The target was a bacterial molybdopterin synthase sulfur carrier subunit: MKLRVLLFAQCSDIVGSRKVDLDLPDGSTVQDLMDHFSAKYPPMKKLDRSIMLSVNQEYVEREQLLKDGDEVAVITPVSGG

The starting binder was an antibody Fv: VH: QVQLQESGPGLVKPSETLSLTCTVSGFSVENEELHWVRQAPGKGLEWLGVILDEDIALYNTPFTSRLTISVDTSKNQFSLKLSSVTAADTAVYYCARIDEEDGYHWGQGTLVTVSS VL: EIVLTQSPDFQSVTPKEKVTITCRASQSVGDNLHWYQQKPDQSPKLLIKHASTLESGIPSRFSGSGSGTDFTLTINSLEAEDAATYYCQQSEIYPLTFGQGTKLEIK

Co-folded model of the target and the binder:
Amino acid sequence: MKLRVLLFAQCSDIVGSRKVDLDLPDGSTVQDLMDHFSAKYPPMKKLDRSIMLSVNQEYVEREQLLKDGDEVAVITPVSGG
Amino acid sequence: QVQLQESGPGLVKPSETLSLTCTVSGFSVENEELHWVRQAPGKGLEWLGVILDEDIALYNTPFTSRLTISVDTSKNQFSLKLSSVTAADTAVYYCARIDEEDGYHWGQGTLVTVSS
Amino acid sequence: EIVLTQSPDFQSVTPKEKVTITCRASQSVGDNLHWYQQKPDQSPKLLIKHASTLESGIPSRFSGSGSGTDFTLTINSLEAEDAATYYCQQSEIYPLTFGQGTKLEIK
Repeated sequence: MKLRVLLFAQCSDIVGSRKVDLDLPDGSTVQDLMDHFSAKYPPMKKLDRSIMLSVNQEYVEREQLLKDGDEVAVITPVSGG
Repeated sequence: QVQLQESGPGLVKPSETLSLTCTVSGFSVENEELHWVRQAPGKGLEWLGVILDEDIALYNTPFTSRLTISVDTSKNQFSLKLSSVTAADTAVYYCARIDEEDGYHWGQGTLVTVSS
Repeated sequence: EIVLTQSPDFQSVTPKEKVTITCRASQSVGDNLHWYQQKPDQSPKLLIKHASTLESGIPSRFSGSGSGTDFTLTINSLEAEDAATYYCQQSEIYPLTFGQGTKLEIK
């Protein structure tokens, strides 16, 4: 399934982009998306507990299933160190 | 020379919508993390919310049903609307910008009184 | 949500003395804790960022220390102009939160 990922603050700096297109297996959760970014960009692991996630502008728990075409925002405070 | 200044009515009637505008200079409001904070008379600071993008805002839990923060890039402004106000919403309202290196840049604040 | 608890709520202090204000977080904020000074009828003014970094233009009598959950703001040799309310604020996790404030008065 194809997703659009929006990244803010330190997350965008770590990834090097504010927007990323991502393919994940069908049936993947929000947590699976986070695991993908943490594996590909190890510094993301330090932000894990600070990150809030929205799917199509609704804040969600990490267990929520993703659907093809979802827009996922990865949000952390700017003043994080 | 980052500057933020709040403007709007100083008096709002109960049950109506409180509407404030923050006019900024020294930066574009586009793609900036812009905050609203308030302080009731004699009380502490309360974070209301942040706008992260034209379409993405985050609100403090007590305000999720009443608060809207929005940006107007053509006027270089961002705004706050708080619906269904009561006397408990009487406060000084501050707008603020967060800089990763320097923390908040604060406006001067504007007092809004909710009274009949 | 991270609750910040300051101590004391109020303190009356003699000029030239050392003042210590503490801030305790309900969970770790790393070094993402900031200190503000607010004088009557003014907006808050940033003093210390990231636990211990003095903001430009702030007198060196102000210092901050701590990490994780326990933080301290210190004023070495208090001056009359330091009479104000002091707030800690965390930026580790949304919602951003402030301590309840510590009011300093001069004897």

The site combined a hydrophobic strand surface (F8, M52, I75), a helical edge (R49, S50), loop residues R18 and Y59, and the tail from P77 onward. Heavy CDR2 lay against the strands, the light chain met the helical edge, and both chains touched the tail.

Binder residues are always marked heavy or light, and unmarked residues are the target's. Numbering is sequential along each chain, and the parent is the best design at that point. All structures and outcomes here were computed with a model, and none was verified by measurement.

## Design 1: light N32Y

Honestly, the light N32Y mutant looked like a big step backward in predicted binding. In the parent, this CDR1 asparagine rested against G80 and hydrogen-bonded to the backbone of G81. The variant could not be placed reliably on the target, so the tyrosine's contacts were unknown. Its ring may have been a poor substitute for a compact amide beside the tail. The starting design remained the parent.

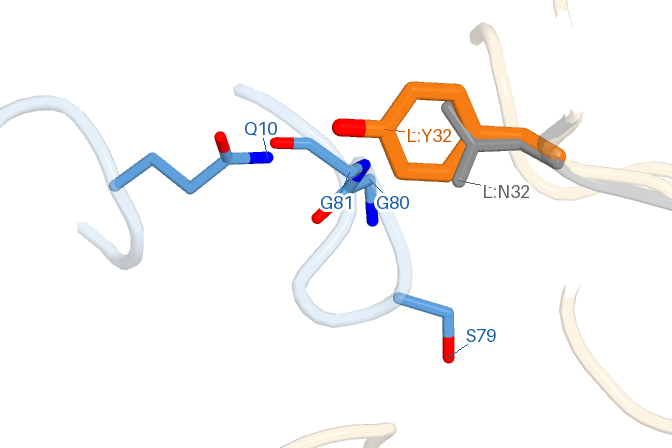
Light N32Y laid onto the parent's pose near Q10 and S79 to G81, with the old side chain gray, the new one orange and target residues blue. Here and below, any dashes link polar atoms that lie close in one sampled model; the description keeps to bonds found in a majority of the models.

## Design 2: heavy I98F + heavy E100Y + light N32D + light E92D

This combination was worth a look, because it impaired modelled binding. Heavy I98 and heavy E100 had both leaned on V78, light N32 had held the tail, and light E92 had made a salt bridge to R49 and hydrogen bonds to S50. No trustworthy pose emerged. Two new aromatics might have crowded the tail, but the four swaps could not be judged separately, and none was kept.

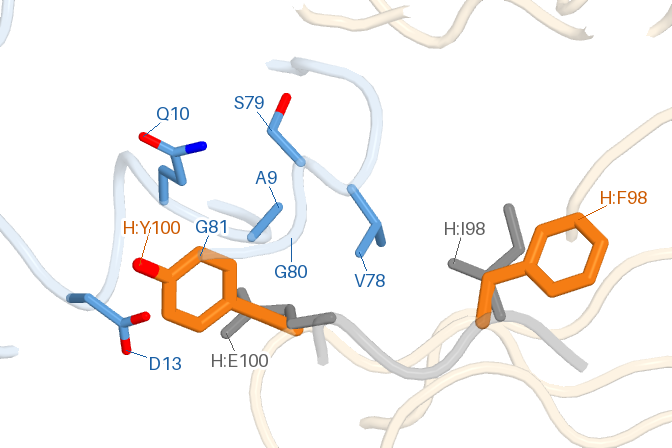
Heavy I98F + heavy E100Y, shown with A9, Q10, D13 and V78 to G81.

## Design 3: heavy E54F + heavy I56V + light S28N + light G30D

Swapping in these four residues left the Fv a stronger predicted binder. Heavy E54 had made no steady contact, whereas the phenylalanine lay against L6, F8, R18 and K19. An aromatic ring suits such a surface, since arginine and lysine have long nonpolar stems. Nearby in CDR2, heavy V56 kept the isoleucine's contact with F8.

In light CDR1, the new aspartate formed a salt bridge to R49 where glycine had no lasting contact, and light N28 added packing on R49 while preserving a backbone hydrogen bond. Elsewhere, heavy N31 came off R18, heavy L52 off I75 and light L96 off P77. The ring and the salt bridge were both plausible contributors, though this design isolated neither. It became the parent.

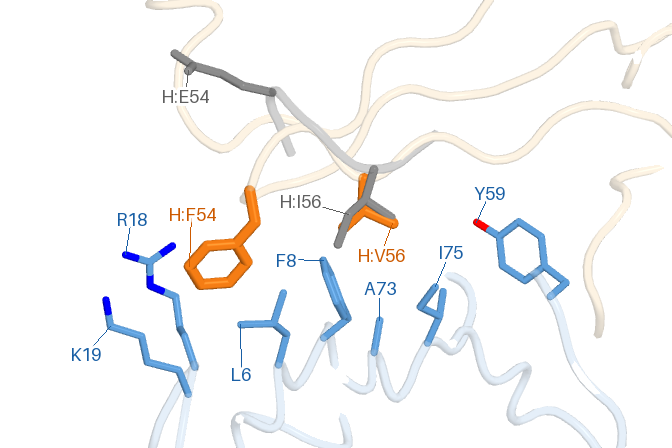
Heavy E54F + heavy I56V among L6, F8, R18, K19 and I75.

## Design 4: light N32S

Computed binding strength for light N32S seemed lower than for the parent. Both asparagine and serine only grazed S79, so the contacts did not explain the drop. With a larger and a smaller replacement each faring worse, asparagine appeared to suit this position, and it stayed.

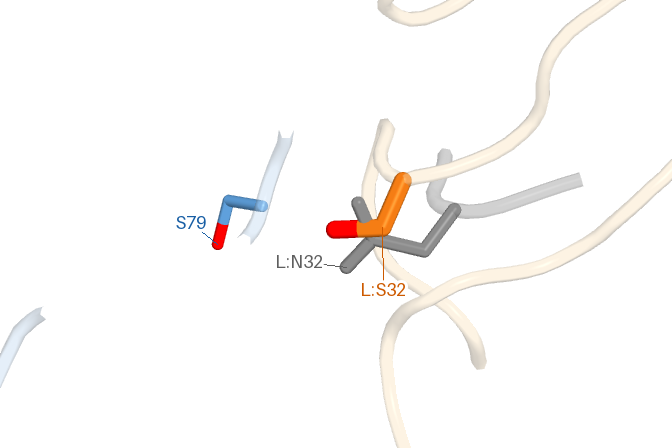
Light N32S beside S79.

## Design 5: heavy D55Y

The heavy D55Y variant was predicted to bind far less tightly than the parent. The aspartate had merely brushed Q57, and the variant had no dependable pose. So faint a contact could hardly explain the loss; perhaps the aspartate helped shape the CDR2 turn. The swap was dropped.

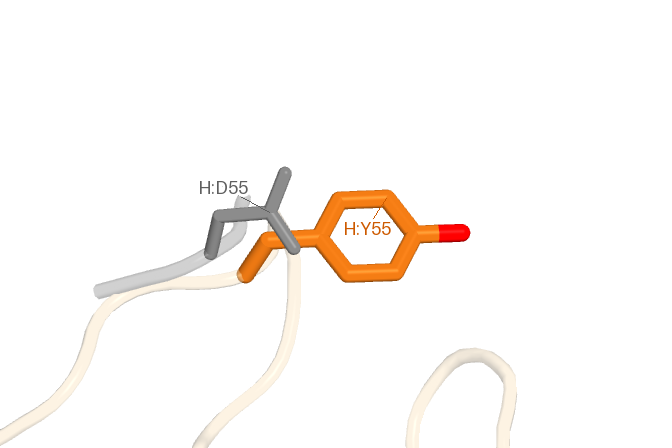
Heavy D55Y laid onto the parent's pose, with no target residue near enough to draw.

## Design 6: heavy V56F + light E92D

The outcome of heavy V56F + light E92D was a gain in predicted binding. Valine had reached only F8, but phenylalanine spread across L6, F8, Q57, A73 and I75, a mostly hydrophobic patch. The shorter light D92 gave up packing on R49, kept the salt bridge and made a backbone hydrogen bond to S50.

The tail was also held more closely: heavy E33 and light S91 hydrogen-bonded to the backbones of V78 and S79, respectively, and light N32 settled against G80. Fuller coverage of the strands was a likely reason for the gain, although the swaps came together. Both were carried forward.

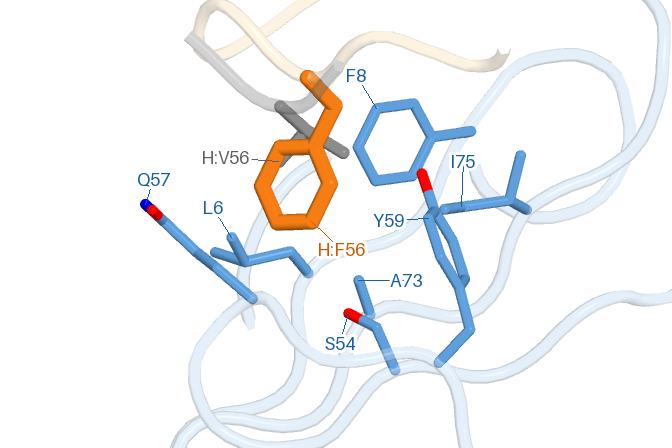
Heavy V56F with L6, F8, Q57, A73 and I75.

## Design 7: light S91R

Honestly, light S91R looked like an improvement in modelled binding. This CDR3 serine had packed against S79 and hydrogen-bonded to S79 and G80, while the arginine only skimmed P77, V78 and S79. Light N28 picked up a backbone hydrogen bond to R49 and light N32 met V78, but heavy E33 and heavy I98 lost their hold on V78. That exchange offered no clear explanation for the gain. This design became the parent.

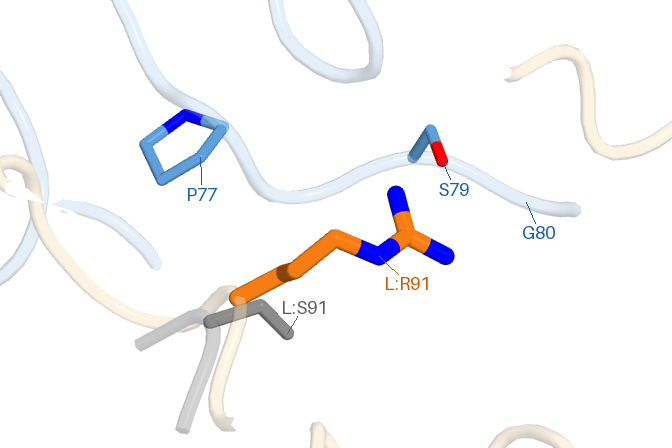
Light S91R near P77, S79 and G80.

## Design 8: heavy E101D

Heavy E101D was worth a look, because it didn't move predicted binding appreciably. Neither acid at this CDR3 position made steady contact with the target, so shortening the side chain while keeping its charge presumably disturbed little. The parent kept its glutamate.

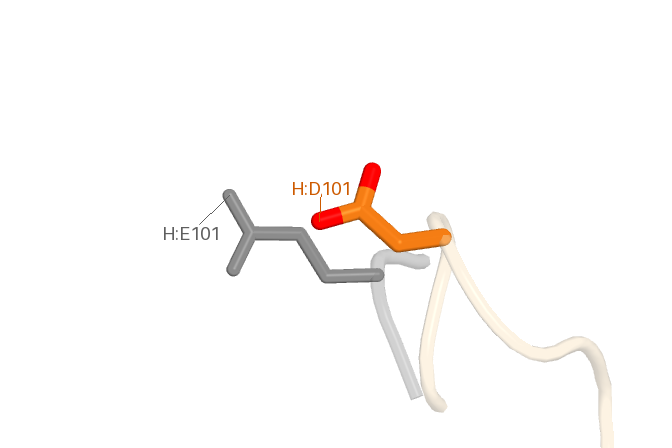
Heavy E101D, with no target residue within drawing distance.

## Design 9: heavy F56I + light D30G

Swapping in heavy F56I + light D30G left a much weaker predicted binder. The pair removed the ring covering L6, F8, Q57, A73 and I75, along with a salt bridge to R49, and the model found no convincing pose. Isoleucine is hydrophobic but lacks the ring's reach and flat face. Either loss could have mattered on this evidence, and the parent stood.

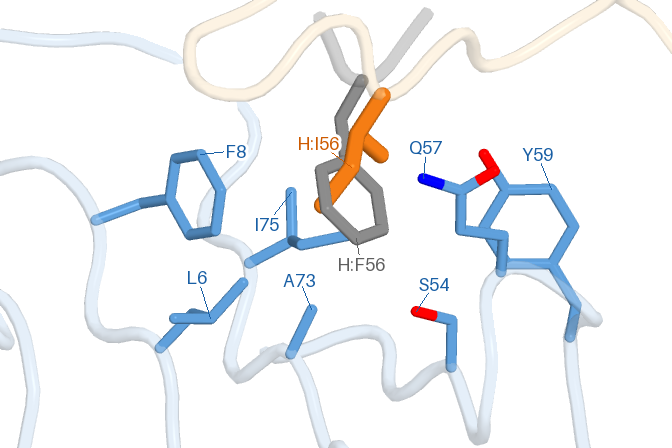
Heavy F56I facing L6, F8, Q57, A73 and I75.

## Design 10: heavy F54D + heavy F56Y + heavy A57T + light Y94F

Expected binding strength for this variant was far below the parent's. Both heavy phenylalanines had covered L6 and F8, heavy A57 had scarcely reached Y59, and light Y94 had rested on M52, I75 and P77. The new pose was too uncertain to read. Putting a charge and a hydroxyl against hydrophobic strands may have been costly, since both must shed water. All four swaps were discarded.

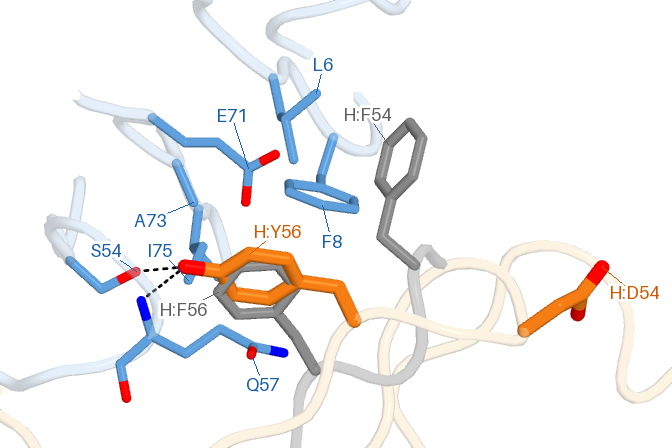
Heavy F54D + heavy F56Y with L6, F8, Q57, E71, A73 and I75.

## Design 11: heavy N31E + heavy F56W + heavy L58E + light D30W

In the model, this variant bound far less tightly than the parent. Heavy E31 lost the asparagine's hydrogen bond to R18. Heavy W56 retained most of the phenylalanine's contacts but traded L6 for S54. Heavy E58 still lay on M52 and Y59 and added a hydrogen bond to Y59, while light W30 replaced the R49 salt bridge with packing. A carboxylate against M52 or an oversized ring could have hurt, but no swap could be singled out. None was retained.

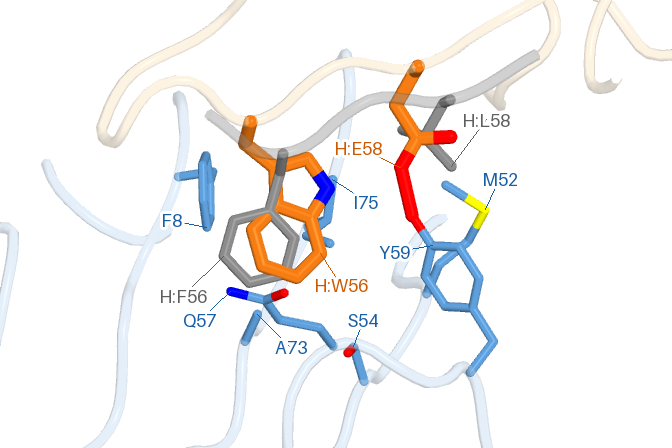
Heavy F56W + heavy L58E among F8, M52, S54, Q57 and Y59.

## Design 12: light I93T

The outcome of light I93T was no real change in computed binding. The CDR3 isoleucine had pressed on S50, whereas threonine made only glancing contact with R49, S50 and P77. That packing against a small polar residue was apparently worth little. The parent was unchanged.

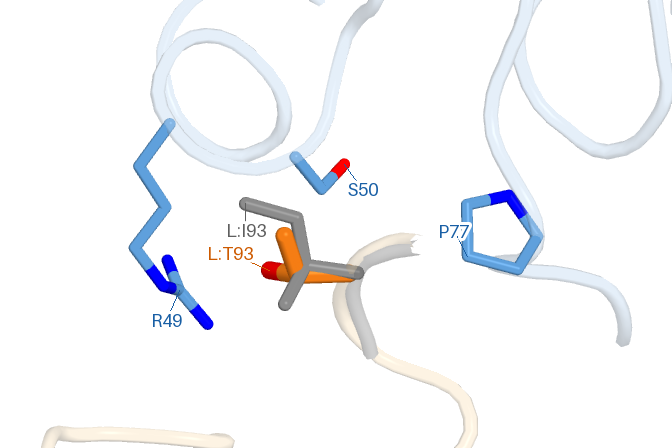
Light I93T beside R49, S50 and P77.

## Design 13: heavy D53K + heavy F56Y + light V29D + light Y94L

Honestly, this mutant looked like a major setback for predicted binding. Heavy D53 had touched F8 and formed a salt bridge with R18, which lysine would be expected to repel. The other swaps added a hydroxyl to heavy F56, put a charge where light V29 had brushed R49, and removed the light Y94 ring from M52, I75 and P77. Without a reliable pose, these remained only possible causes. The design was set aside.

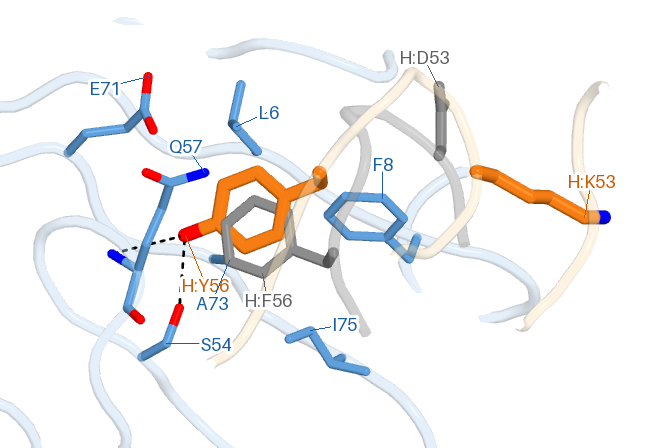
Heavy D53K + heavy F56Y with L6, F8, Q57, A73 and I75.

## Design 14: light D30G

Light D30G was worth a look, because it left modelled binding about level. Glycine lost the salt bridge and hardly reached R49, suggesting that light D92 was partner enough for that arginine. This also pointed to heavy F56I as the main liability in design 9, although the two losses might have compounded. Light D30 stayed in the parent.

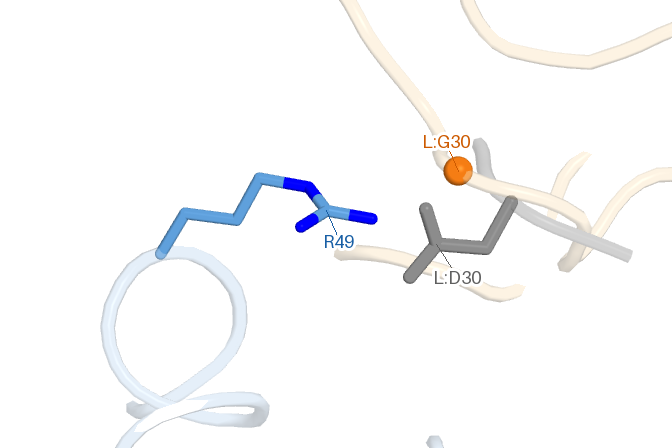
Light D30G next to R49.

## Design 15: heavy N31Y + heavy A57Y + light V29Q + light D92N

Swapping in this set left the Fv a far weaker predicted binder. Heavy N31 had hydrogen-bonded to R18 and light D92 had paired with R49, while heavy A57 and light V29 had lightly touched Y59 and R49, respectively. No pose was credible. The neutralized acid or the added bulk might have been responsible, and none of the swaps was kept.

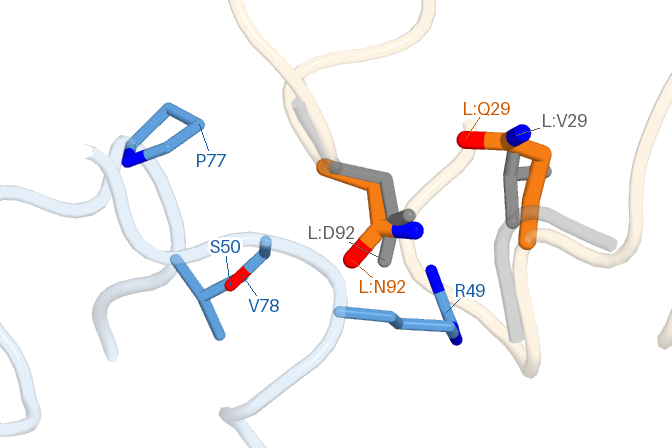
Light V29Q + light D92N laid onto the parent's pose near R49, S50, P77 and V78.

## What the target wanted

The best overall was design 7, predicted to bind far better than the start, with a confidently modelled interface. It carried heavy E54F + heavy I56F + light S28N + light G30D + light S91R + light E92D.

Its sequence was: VH: QVQLQESGPGLVKPSETLSLTCTVSGFSVENEELHWVRQAPGKGLEWLGVILDFDFALYNTPFTSRLTISVDTSKNQFSLKLSSVTAADTAVYYCARIDEEDGYHWGQGTLVTVSS VL: EIVLTQSPDFQSVTPKEKVTITCRASQNVDDNLHWYQQKPDQSPKLLIKHASTLESGIPSRFSGSGSGTDFTLTINSLEAEDAATYYCQQRDIYPLTFGQGTKLEIK

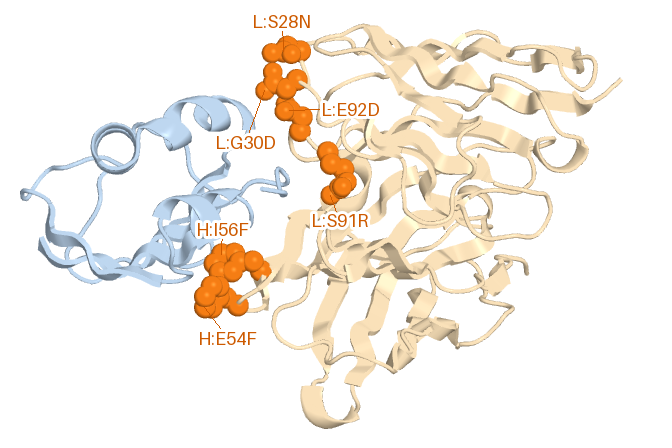
The whole final complex, with the target pale blue, the binder pale orange and side chains changed from the start as orange spheres.

The predictions favored phenylalanines at heavy 54 and 56 over the patch around L6 and F8, with heavy L58 and light Y94 extending the hydrophobic cover to M52. Every design that replaced heavy F56 fared much worse, though always alongside other swaps. At the edges, the favored design paired acids with arginines: heavy D53 with R18, and light D92 with R49. By the tail, single swaps supported asparagine at light 32 and arginine at light 91, for reasons the contacts left unclear.

Light 30, light 93 and heavy 101 each tolerated a smaller residue. The predictions argued against tyrosine at heavy 55, against tyrosine or serine at light 32 and, less directly, against putting charges in place of the hydrophobic residues covering the strands.